The most distinctive feature of this site is an arginine, the only basic residue on a surface made mostly of small, greasy and uncharged polar side chains. It sits in a loop beside flat strands of the target, a fimbrial protein from Caballeronia. Fimbrial proteins are the building blocks of the hair-like fibres on bacterial surfaces, and the sequence used here may be one domain of the whole protein. The binder is a nanobody, a single antibody domain that reaches its target mainly through three loops, CDR1, CDR2 and CDR3.

Target sequence: MTAVSMLLGAQAALASSQATFSFYGTILPPSCIPNPATLPQVVTLSTVAVTDFTGATSGAKAFVIELSGCQPQTSLAMSVSGTTDTLPTVLKNLNGSAAQVGVQLLLASRPGATTGTPIPINGDAVALGTSGPTGTMIIPLVAQYYRLGALSAGTVGVTATVTFTYD

Starting nanobody: QVQLQESGGGLVQAGGSLRLSCAASGSTFRFLNMGWYRQAPGKEREFVAGIYIDGDTEYADSVKGRFTISRDNDTVYLQMNSLKPEDTAVYYCAAAGVGGSWDDSSLYYWGQGTQVTVSS

The two are predicted to dock like this:
């Protein structure tokens, strides 16, 4: 371990606010492909203090997934799988040290918005609407911390798989 | 697929009220932003009101304060109060995809329309 391995002191200062996503897609013919340039392998949430939770959530981060090569004007749906905590919309903090906190994904109301509708984990696919006339779609999303109880400081890391299907 | 059916149109005197409904069938549409549009004779179709999946609303300036859009799991409503003769039009319900635009090119599902006529 080098000093670059973040000597735990420095990492403890940074460690309270990271969510890690991996994205895996299954695209039916014709191919509708997530654009790898805009599909983040890691979505990093801001560092938040325990006192920043004025309600159940904090640290909302907007991001998008772009799809291209889709059949034009065709209905799409998205499902999210992963390990849940006590709520079916909250991914469990399996890769972090903070207690009583997980990560919630929302379908955002619009690109750039930090509000939206919580996506069920391991649940029914959510409707996205139809692809555009050129076979594209921008999927606006939010990742945020969700407090489940007596929150402890520490790191947060979750993994989720996102699957796209024609509806 | 989502199919949309409007209802609640009709004839009303100026100053009156109507409530339009748009029932959706098919897949769960609670993840789609929804809007109302209208087209008067000889005019282009125009945006009236929109409601996002998080409940935020937008209104055309001409209807602010008089119209209220709302939604439940499979229905979108437009409460129209203080109606004026210039509100006379065919009203359409439409679903927008996740792109966040109310332009016609961003709309994917349309209803057949319901006539609203406001007499003076």
């Amino acid at each position: 371990m080098t000093a670059v391995s973040m000597l735990l002191g420095a990492q403890a200062a940074l460690a309270s606010s990271q969510a890690t996503f991996s994205f895996y897609g299954t695209i039916l013919p014709p191919s509708c492909i997530p654009n790898p340039a805009t599909l983040p392998q890691v979505v990093t949430l801001s560092t938040v203090a325990v006192t920043d939770f004025t309600g159940a959530t904090s640290g909302a981060k907007a991001f998008v997934i772009e799809l291209s090569g889709c059949q034009p004007q065709t209905s799409l749906a998205m499902s999210v799988s992963g390990t849940t905590d006590t709520l079916p919309t909250v991914l469990k903090n399996l890769n972090g040290s903070a207690a009583q906190v997980g990560v919630q994904l929302l379908l955002a109301s619009r690109p750039g918005a930090t509000t939206g509708t919580p996506i069920p984990i391991n649940g029914d696919a959510v409707a996205l609407g139809t692809s555009g006339p050129t076979g594209t779609m921008i999927i606006p999303l939010v990742a945020q911390y969700y407090r489940l109880g007596a929150l402890s400081a520490g790191t947060v890391g979750v993994t989720a798989t996102v699957t796209f299907t024609y509806d | 697929q989502v199919q949309l059916q409007e209802s609640g149109g009709g004839l009303v005197q100026a100053g009156g009220s109507l409530r339009l409904s748009c029932a959706a069938s098919g897949s769960t549409f609670r993840f789609l932003n929804m809007g109302w549009y209208r087209q008067a004779p000889g005019k282009e179709r125009e945006f009236v009101a929109g409601i996002y999946i998080d409940g935020d609303t937008e209104y055309a300036d001409s209807v602010k304060g008089r119209f209220t859009i709302s939604r439940d799991n499979d229905t979108v409503y437009l409460q129209m109060n203080s109606l004026k003769p210039e509100d006379t039009a065919v009203y359409y319900c439409a679903a927008a995809g996740v792109g966040g635009s109310w332009d016609d090119s961003s709309l994917y599902y349309w209803g057949q329309g319901t006539q609203v006529t406001v007499s003076s």

Numbering is sequential along each chain and follows no antibody scheme. The arginine is target Arg110. In the starting model, binder Asp56 in CDR2 forms a salt bridge with it, while binder Tyr52 lies against it and target Ser109. Binder Asp54 hydrogen-bonds to target Ser109 and Thr115, and binder Asn33 in CDR1 bonds to the backbone of Ser109. Greasy contacts come from binder Phe31, Ile53 and Val98, which share target Leu107. In CDR3, binder Tyr108 covers target Thr130 to Gly132, and binder Tyr109 hydrogen-bonds to target Ser75.

The structures are computed, and so are the outcomes: each effect on binding is a model's plausible guess, not a measurement. Every trial is compared with the best design so far.

### Trial 1: tyrosine 108 to aspartate

The substitution is tyrosine 108 to aspartate, in CDR3. The tyrosine ring lies over target Thr130, Ser131 and Gly132.

The variant ranks about level with the starting design, which stays the best design so far. Asp108 touches target Gly129 and Thr130 and hydrogen-bonds to Thr130, including its backbone. Phe31 also reaches target Pro118 and Ile119. Probably the new polar contacts make up for the lost aromatic surface.

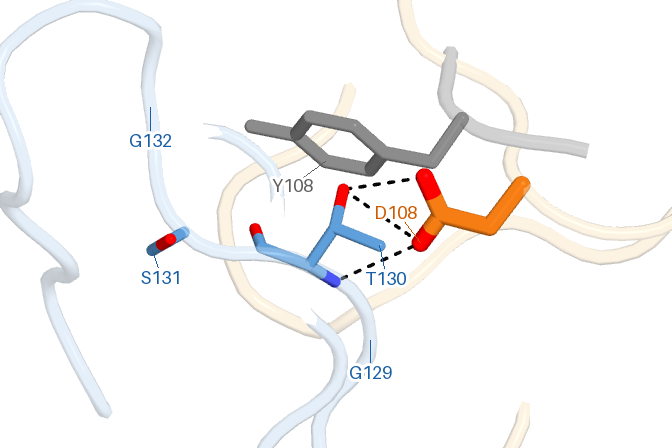
Tyrosine 108 to aspartate, with the old side chain in gray, the new one in orange and target Gly129, Thr130, Ser131 and Gly132 in blue. These views use one predicted model apiece and draw its polar contacts as dashes; the text goes by what most predictions agree on, which may be fewer bonds.

### Trial 2: asparagine 33 to glutamate, tyrosine 108 to tryptophan

Two substitutions come together: asparagine 33 to glutamate in CDR1 and tyrosine 108 to tryptophan in CDR3. Asn33 hydrogen-bonds to the backbone of target Ser109; Tyr108 covers target Thr130 to Gly132.

The pair comes out far behind in the prediction and is dropped. The model finds no dependable placement for it, so there are no new contacts to read. Glutamate brings a negative charge and tryptophan more bulk, and either could be at fault.

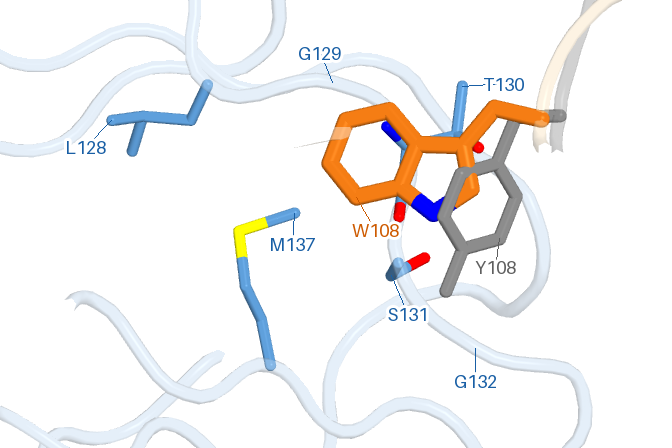
Tyrosine 108 to tryptophan, laid onto the earlier design's pose, near target Leu128, Gly129, Thr130, Ser131, Gly132 and Met137.

### Trial 3: asparagine 33 to glycine, isoleucine 53 to arginine

Here asparagine 33 becomes glycine and isoleucine 53, in CDR2, becomes arginine. Asn33 holds the backbone of target Ser109, and Ile53 rests against target Leu107 and Ser109.

Computed binding goes down by a large margin, and the best design so far is unchanged. Again no trustworthy pose emerges. Glycine cannot supply the side-chain hydrogen bond, and arginine puts a charge where a greasy residue sat; the likely harm cannot be divided between them.

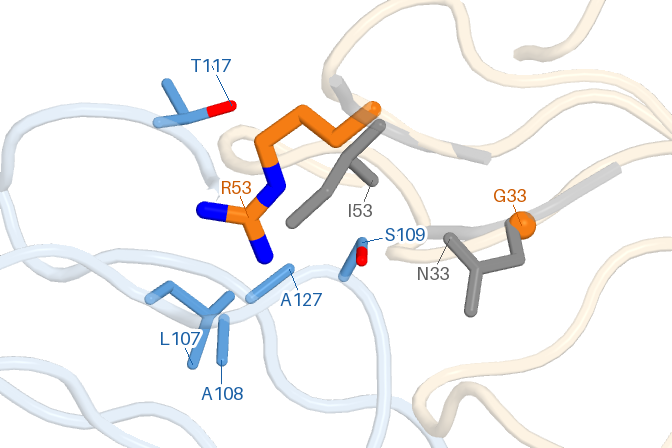
Isoleucine 53 to arginine and asparagine 33 to glycine, laid onto the earlier design's pose, near target Leu107, Ala108, Ser109, Thr117 and Ala127.

### Trial 4: phenylalanine 31 to leucine, aspartate 56 to glutamate

This trial joins phenylalanine 31 to leucine in CDR1 with aspartate 56 to glutamate in CDR2. Phe31 nestles against target Leu107, Thr117 and Val126, and Asp56 forms the salt bridge with target Arg110.

The variant ranks far worse and is set aside, with its binding pose left unresolved. Both substitutions look mild: leucine stays greasy but loses the aromatic ring, and glutamate keeps the charge on a longer side chain. The drop suggests that shape matters in at least one of these places, without showing which.

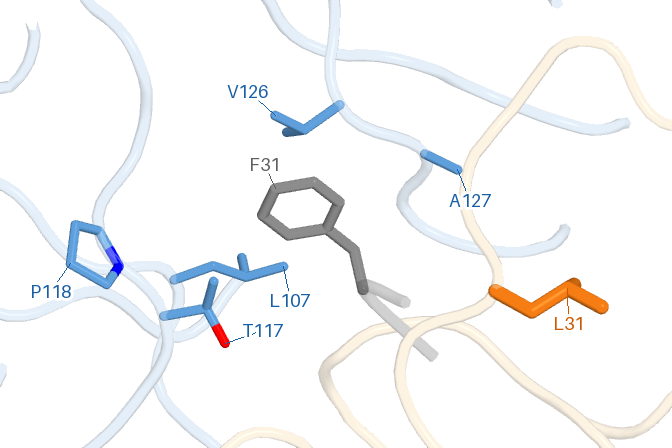
Phenylalanine 31 to leucine, laid onto the earlier design's pose, near target Leu107, Thr117, Pro118, Val126 and Ala127.

### Trial 5: aspartate 54 to glutamate, glycine 100 to alanine

Aspartate 54 in CDR2 changes to glutamate, and glycine 100 in CDR3 to alanine. Asp54 touches target Ser109 and Thr115 and hydrogen-bonds to both, whereas Gly100 only grazes target Arg110 and Pro111.

The pair is predicted to diminish binding severely, so the starting design is kept. The model offers no reliable contacts for either new residue. The longer glutamate may fit poorly where aspartate bonds twice, but the alanine may share the blame.

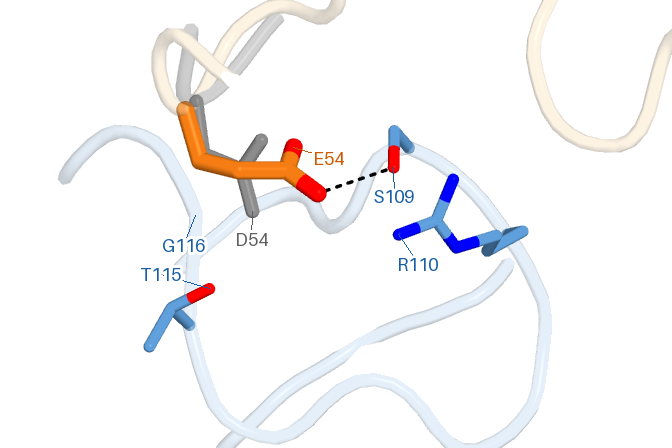
Aspartate 54 to glutamate, near target Ser109, Arg110, Thr115 and Gly116.

### Trial 6: serine 27 to threonine, glycine 100 to arginine

Serine 27 in CDR1 becomes threonine, and glycine 100 becomes arginine. Ser27 has no steady contact with the target, and Gly100 makes only its light touch on target Arg110 and Pro111.

The variant ranks better and becomes the best design so far, so both substitutions are carried forward. Arg100 hydrogen-bonds to the backbone of target Thr130. Val98 shifts as well, gaining target Ser109 and losing Leu128 and Met137. Thr27 still has no steady contact. The new bond is a plausible source of the gain, though the paired design does not prove it.

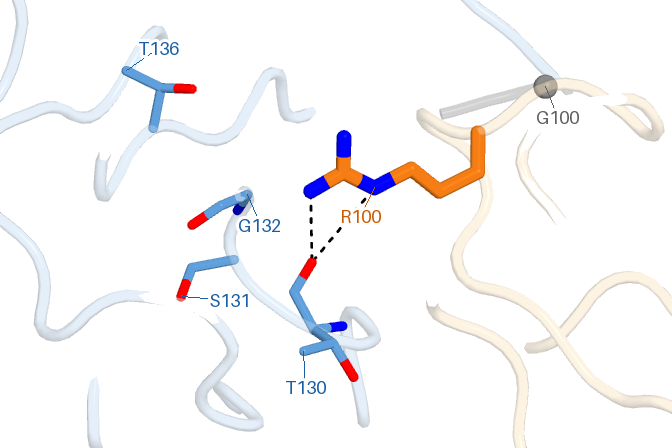
Glycine 100 to arginine, with the old binder laid onto the new pose, near target Thr130, Ser131, Gly132 and Thr136.

### Trial 7: isoleucine 53 to tyrosine, aspartate 56 to threonine

Both substitutions lie in CDR2: isoleucine 53 to tyrosine and aspartate 56 to threonine. Ile53 now contacts target Leu107, Ser109 and Gly116, and Asp56 still pairs with target Arg110.

Affinity is expected to be greatly reduced, and the design from trial 6 stands. No settled pose is found. Threonine has no charge to offer Arg110, and tyrosine is bulkier than isoleucine; both are reasonable suspects.

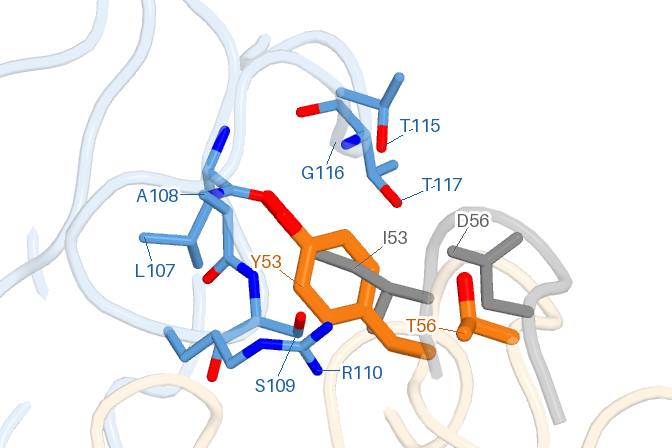
Isoleucine 53 to tyrosine and aspartate 56 to threonine, near target Leu107, Ala108, Ser109, Arg110, Thr115, Gly116 and Thr117.

### Trial 8: arginine 100 to glutamine

A single substitution turns arginine 100, introduced in trial 6, into glutamine. The arginine hydrogen-bonds to the backbone of target Thr130.

The variant comes out ahead in the prediction and becomes the best design so far, with Gln100 carried forward. Yet Gln100 merely brushes Thr130, and the hydrogen bond is gone. The contacts do not explain the gain; they suggest only that this bond is not essential.

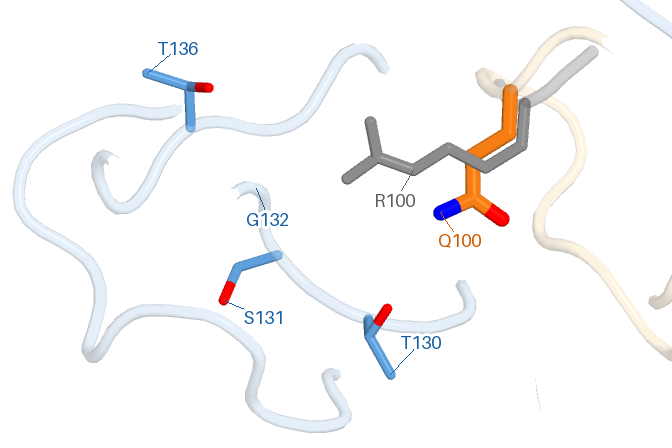
Arginine 100 to glutamine, near target Thr130, Ser131, Gly132 and Thr136.

### Trial 9: arginine 30 to threonine

Arginine 30 in CDR1 is replaced by threonine. Its contact with target Thr117 is a hydrogen bond made by the binder's backbone, not by the arginine side chain.

Computed binding holds about steady, and the best design so far remains that of trial 8. Thr30 keeps only a faint contact with Thr117. Apparently neither the long charged side chain nor that backbone bond counts for much here.

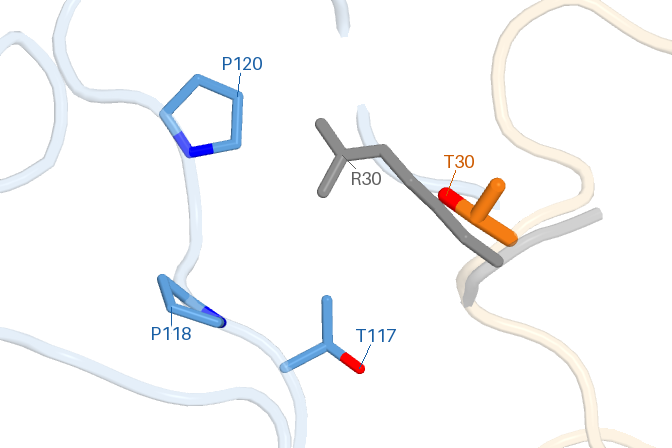
Arginine 30 to threonine, near target Thr117, Pro118 and Pro120.

### Trial 10: valine 98 to phenylalanine, glutamine 100 to leucine

In CDR3, valine 98 becomes phenylalanine and glutamine 100 becomes leucine. Val98 sits against target Leu107, Ser109 and Pro140; Gln100 just reaches target Thr130.

The pair ranks far worse and is not kept. No pose can be relied on. Phenylalanine is much larger than valine, and leucine gives up glutamine's polarity, so crowding or a misplaced greasy group may be to blame.

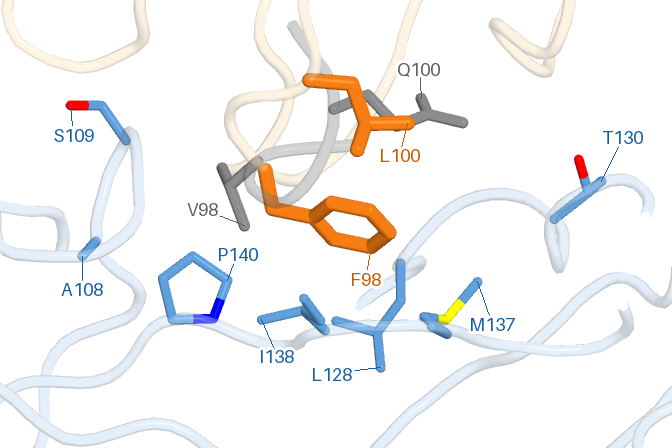
Valine 98 to phenylalanine and glutamine 100 to leucine, near target Ala108, Ser109, Leu128, Thr130, Met137, Ile138 and Pro140.

### Trial 11: arginine 30 to histidine, glycine 99 to tyrosine

Arginine 30 changes to histidine and glycine 99, in CDR3, to tyrosine. Residue 30 gives the backbone hydrogen bond to target Thr117, and Gly99 skims target Pro111, Ile138 and Pro140.

This variant is predicted to diminish binding drastically, and the best design so far is unchanged. The model cannot place it with confidence. Since threonine is tolerated at position 30, the large tyrosine at 99 is the likelier problem, but histidine was not tried alone.

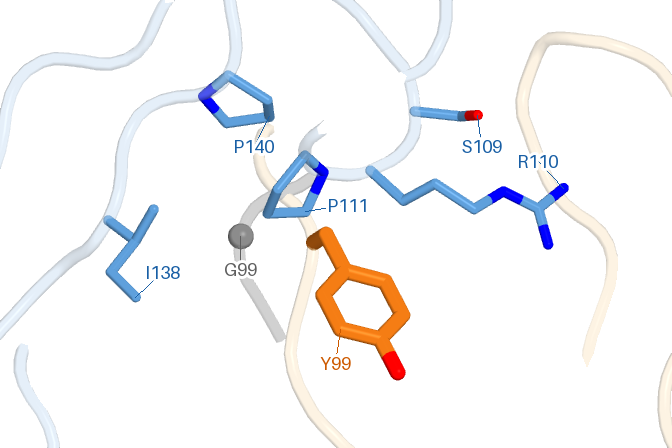
Glycine 99 to tyrosine, near target Ser109, Arg110, Pro111, Ile138 and Pro140.

### Trial 12: valine 98 to tryptophan

Valine 98 alone is replaced, by tryptophan. The valine is in contact with target Leu107, Ser109 and Pro140.

Computed binding goes down sharply, and valine stays. No firm pose is available to show where the new ring would go. With nothing else altered, the loss belongs to this substitution, and the likely reason is sheer size.

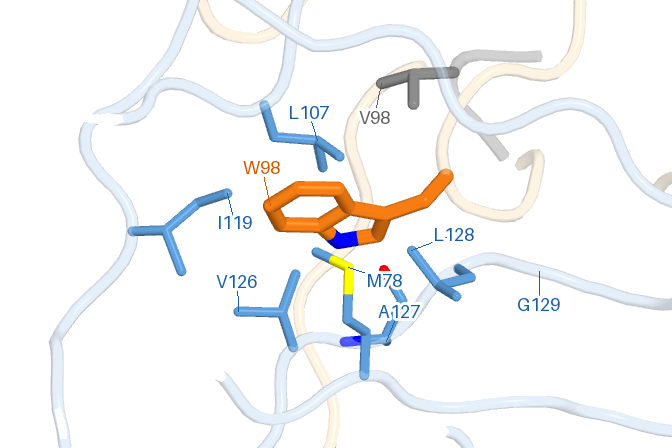
Valine 98 to tryptophan, laid onto the earlier design's pose, near target Met78, Leu107, Ile119, Val126, Ala127, Leu128 and Gly129.

### Trial 13: glycine 97 to asparagine, valine 98 to asparagine

Two neighbours in CDR3, glycine 97 and valine 98, both become asparagine. Gly97 lightly meets target Leu128 and Gly129, while Val98 has its contacts with target Leu107, Ser109 and Pro140.

The variant ranks worse, though not disastrously, and is dropped. Asn97 touches Gly129 and hydrogen-bonds to the backbone of Thr130; Asn98 bonds to the backbone of Ala108 and keeps Ser109 and Pro140. Arg30 gains Thr117 and Phe31 gains Ile119, but Leu32 loses Ala127 and Ile53 loses Leu107. The lost greasy contacts may outweigh the new polar ones.

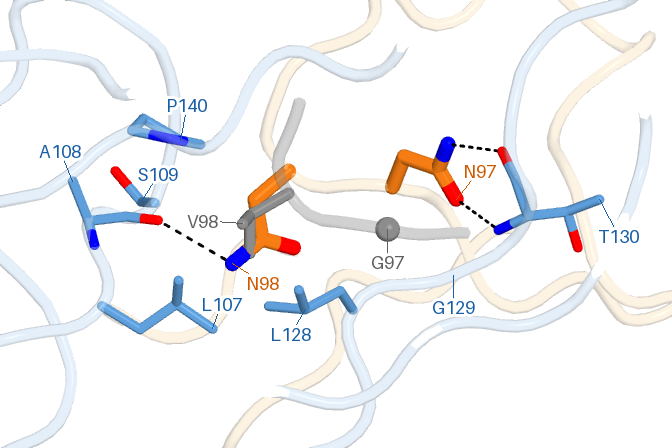
Valine 98 to asparagine and glycine 97 to asparagine, near target Leu107, Ala108, Ser109, Leu128, Gly129, Thr130 and Pro140.

### Trial 14: leucine 107 to isoleucine

The binder's own leucine 107, in CDR3, becomes isoleucine. Its backbone hydrogen-bonds to target Thr130.

Affinity is expected to fall steeply, and leucine is retained. Ile107 has no steady contact with the target, although neighbouring Tyr108 now touches Thr130. The two residues are alike in size and greasiness, so the lost backbone bond is a clue but hardly a full explanation.

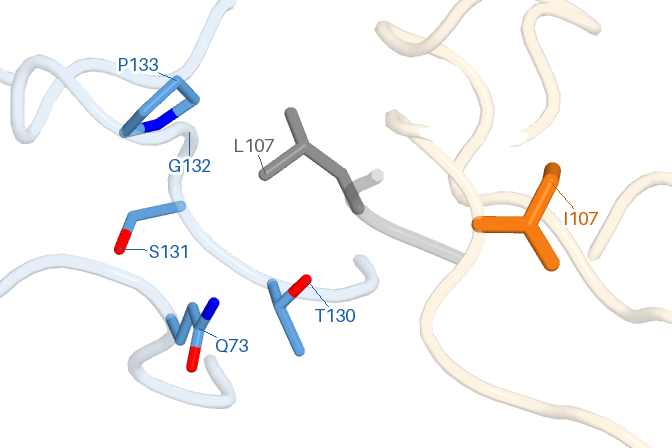
Binder leucine 107 to isoleucine, near target Gln73, Thr130, Ser131, Gly132 and Pro133.

### Trial 15: tyrosine 52 to phenylalanine, glycine 97 to serine

Tyrosine 52 in CDR2 becomes phenylalanine, and glycine 97 becomes serine. Tyr52 lies against target Ser109 and Arg110; Gly97 has only its slight contact with target Leu128 and Gly129.

The pair comes out behind in the prediction, and the best design so far holds. Phe52 keeps both of the tyrosine's contacts. Ser97 touches Gly129 and hydrogen-bonds to the backbone of Thr130, but Val98 moves from Ser109 to Leu128 and Met137, with a backbone bond to Leu128, and binder Leu107 loses its backbone bond to Thr130. Perhaps this rearrangement of CDR3 costs more than the serine brings.

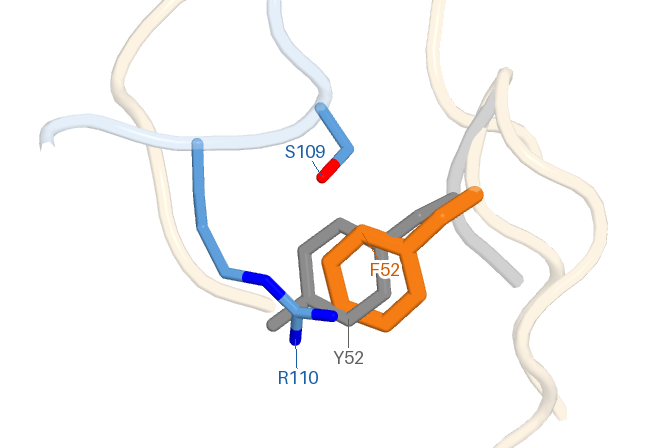
Tyrosine 52 to phenylalanine, near target Ser109 and Arg110.

### Trial 16: glycine 97 to proline, tyrosine 109 to threonine

Glycine 97 changes to proline and tyrosine 109, also in CDR3, to threonine. Gly97 makes its usual slight contact; Tyr109 hydrogen-bonds to target Ser75 and covers Gly129.

The variant ranks far worse and goes no further. Pro97 makes only weak contact with target Leu128, Gly129 and Thr130, Thr109 has no steady contact, and Leu32 loses Ala127. Losing the large aromatic ring at 109 probably hurts, though proline may contribute.

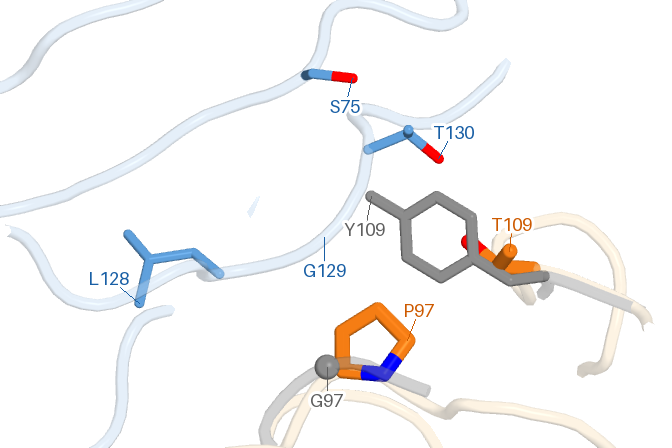
Tyrosine 109 to threonine and glycine 97 to proline, near target Ser75, Leu128, Gly129 and Thr130.

### Trial 17: valine 98 to serine, serine 105 to glycine

Valine 98 becomes serine and serine 105, further along CDR3, becomes glycine. Val98 contacts target Leu107, Ser109 and Pro140, while Ser105 has no steady contact.

The pair is predicted to boost binding and becomes the best design so far. Ser98 hydrogen-bonds to the backbone of target Ala108 and stays against Ser109, giving up Leu107 and Pro140. Gly105 still makes no steady contact. A small polar side chain seems to suit position 98, though glycine 105 may share the credit.

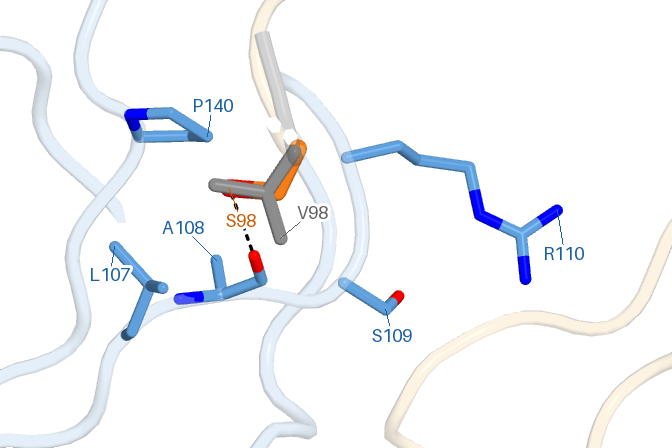
Valine 98 to serine, near target Leu107, Ala108, Ser109, Arg110 and Pro140.

### The overall best design

The design from trial 17 is the best overall, and it ranks far better than the start in the prediction. It carries Thr27, Ser98, Gln100 and Gly105.

Final nanobody: QVQLQESGGGLVQAGGSLRLSCAASGTTFRFLNMGWYRQAPGKEREFVAGIYIDGDTEYADSVKGRFTISRDNDTVYLQMNSLKPEDTAVYYCAAAGSGQSWDDGSLYYWGQGTQVTVSS

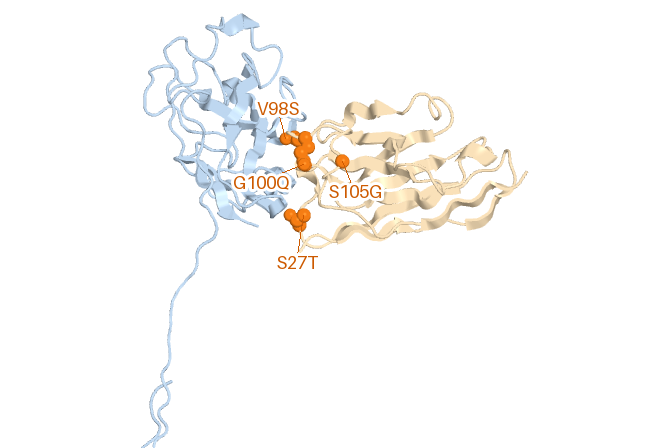
The whole final complex, with the target in pale blue, the binder in pale orange and the side chains that differ from the start as orange spheres.

### What this target wants from a binder

The predictions favor a binder that meets target Arg110 with a negative charge. Asp56 does this, and both replacements, glutamate and threonine, fell far behind, though always with a partner substitution. Asp54 suits target Ser109 and Thr115, and Asn33 suits the Ser109 backbone; their replacements also failed only in pairs.

Around target Leu107, a greasy aromatic at 31 and a medium-sized greasy residue at 53 remain the safest choices. Tyr109 is worth keeping for target Ser75 and Gly129. Tyr52 is kept too, but the evidence on its hydroxyl group is unclear.

CDR3 seems to want small residues where it runs close to the target. At 98, tryptophan alone is strongly disfavored, while serine belongs to the best design. Glycine is favored at 97 and 99, since every replacement there ranked lower, again in pairs. Position 100 favors glutamine, for reasons the contacts leave open, and binder Leu107 should stay leucine. Positions 30 and 108 are more forgiving: threonine and aspartate, respectively, cost little or nothing.

The main things to avoid are bulk at 98 and, more tentatively, the loss of the charge that faces Arg110. An added hydrogen bond is no guarantee of a better rank: both polar replacements at 97 gained one, and their designs still ranked lower.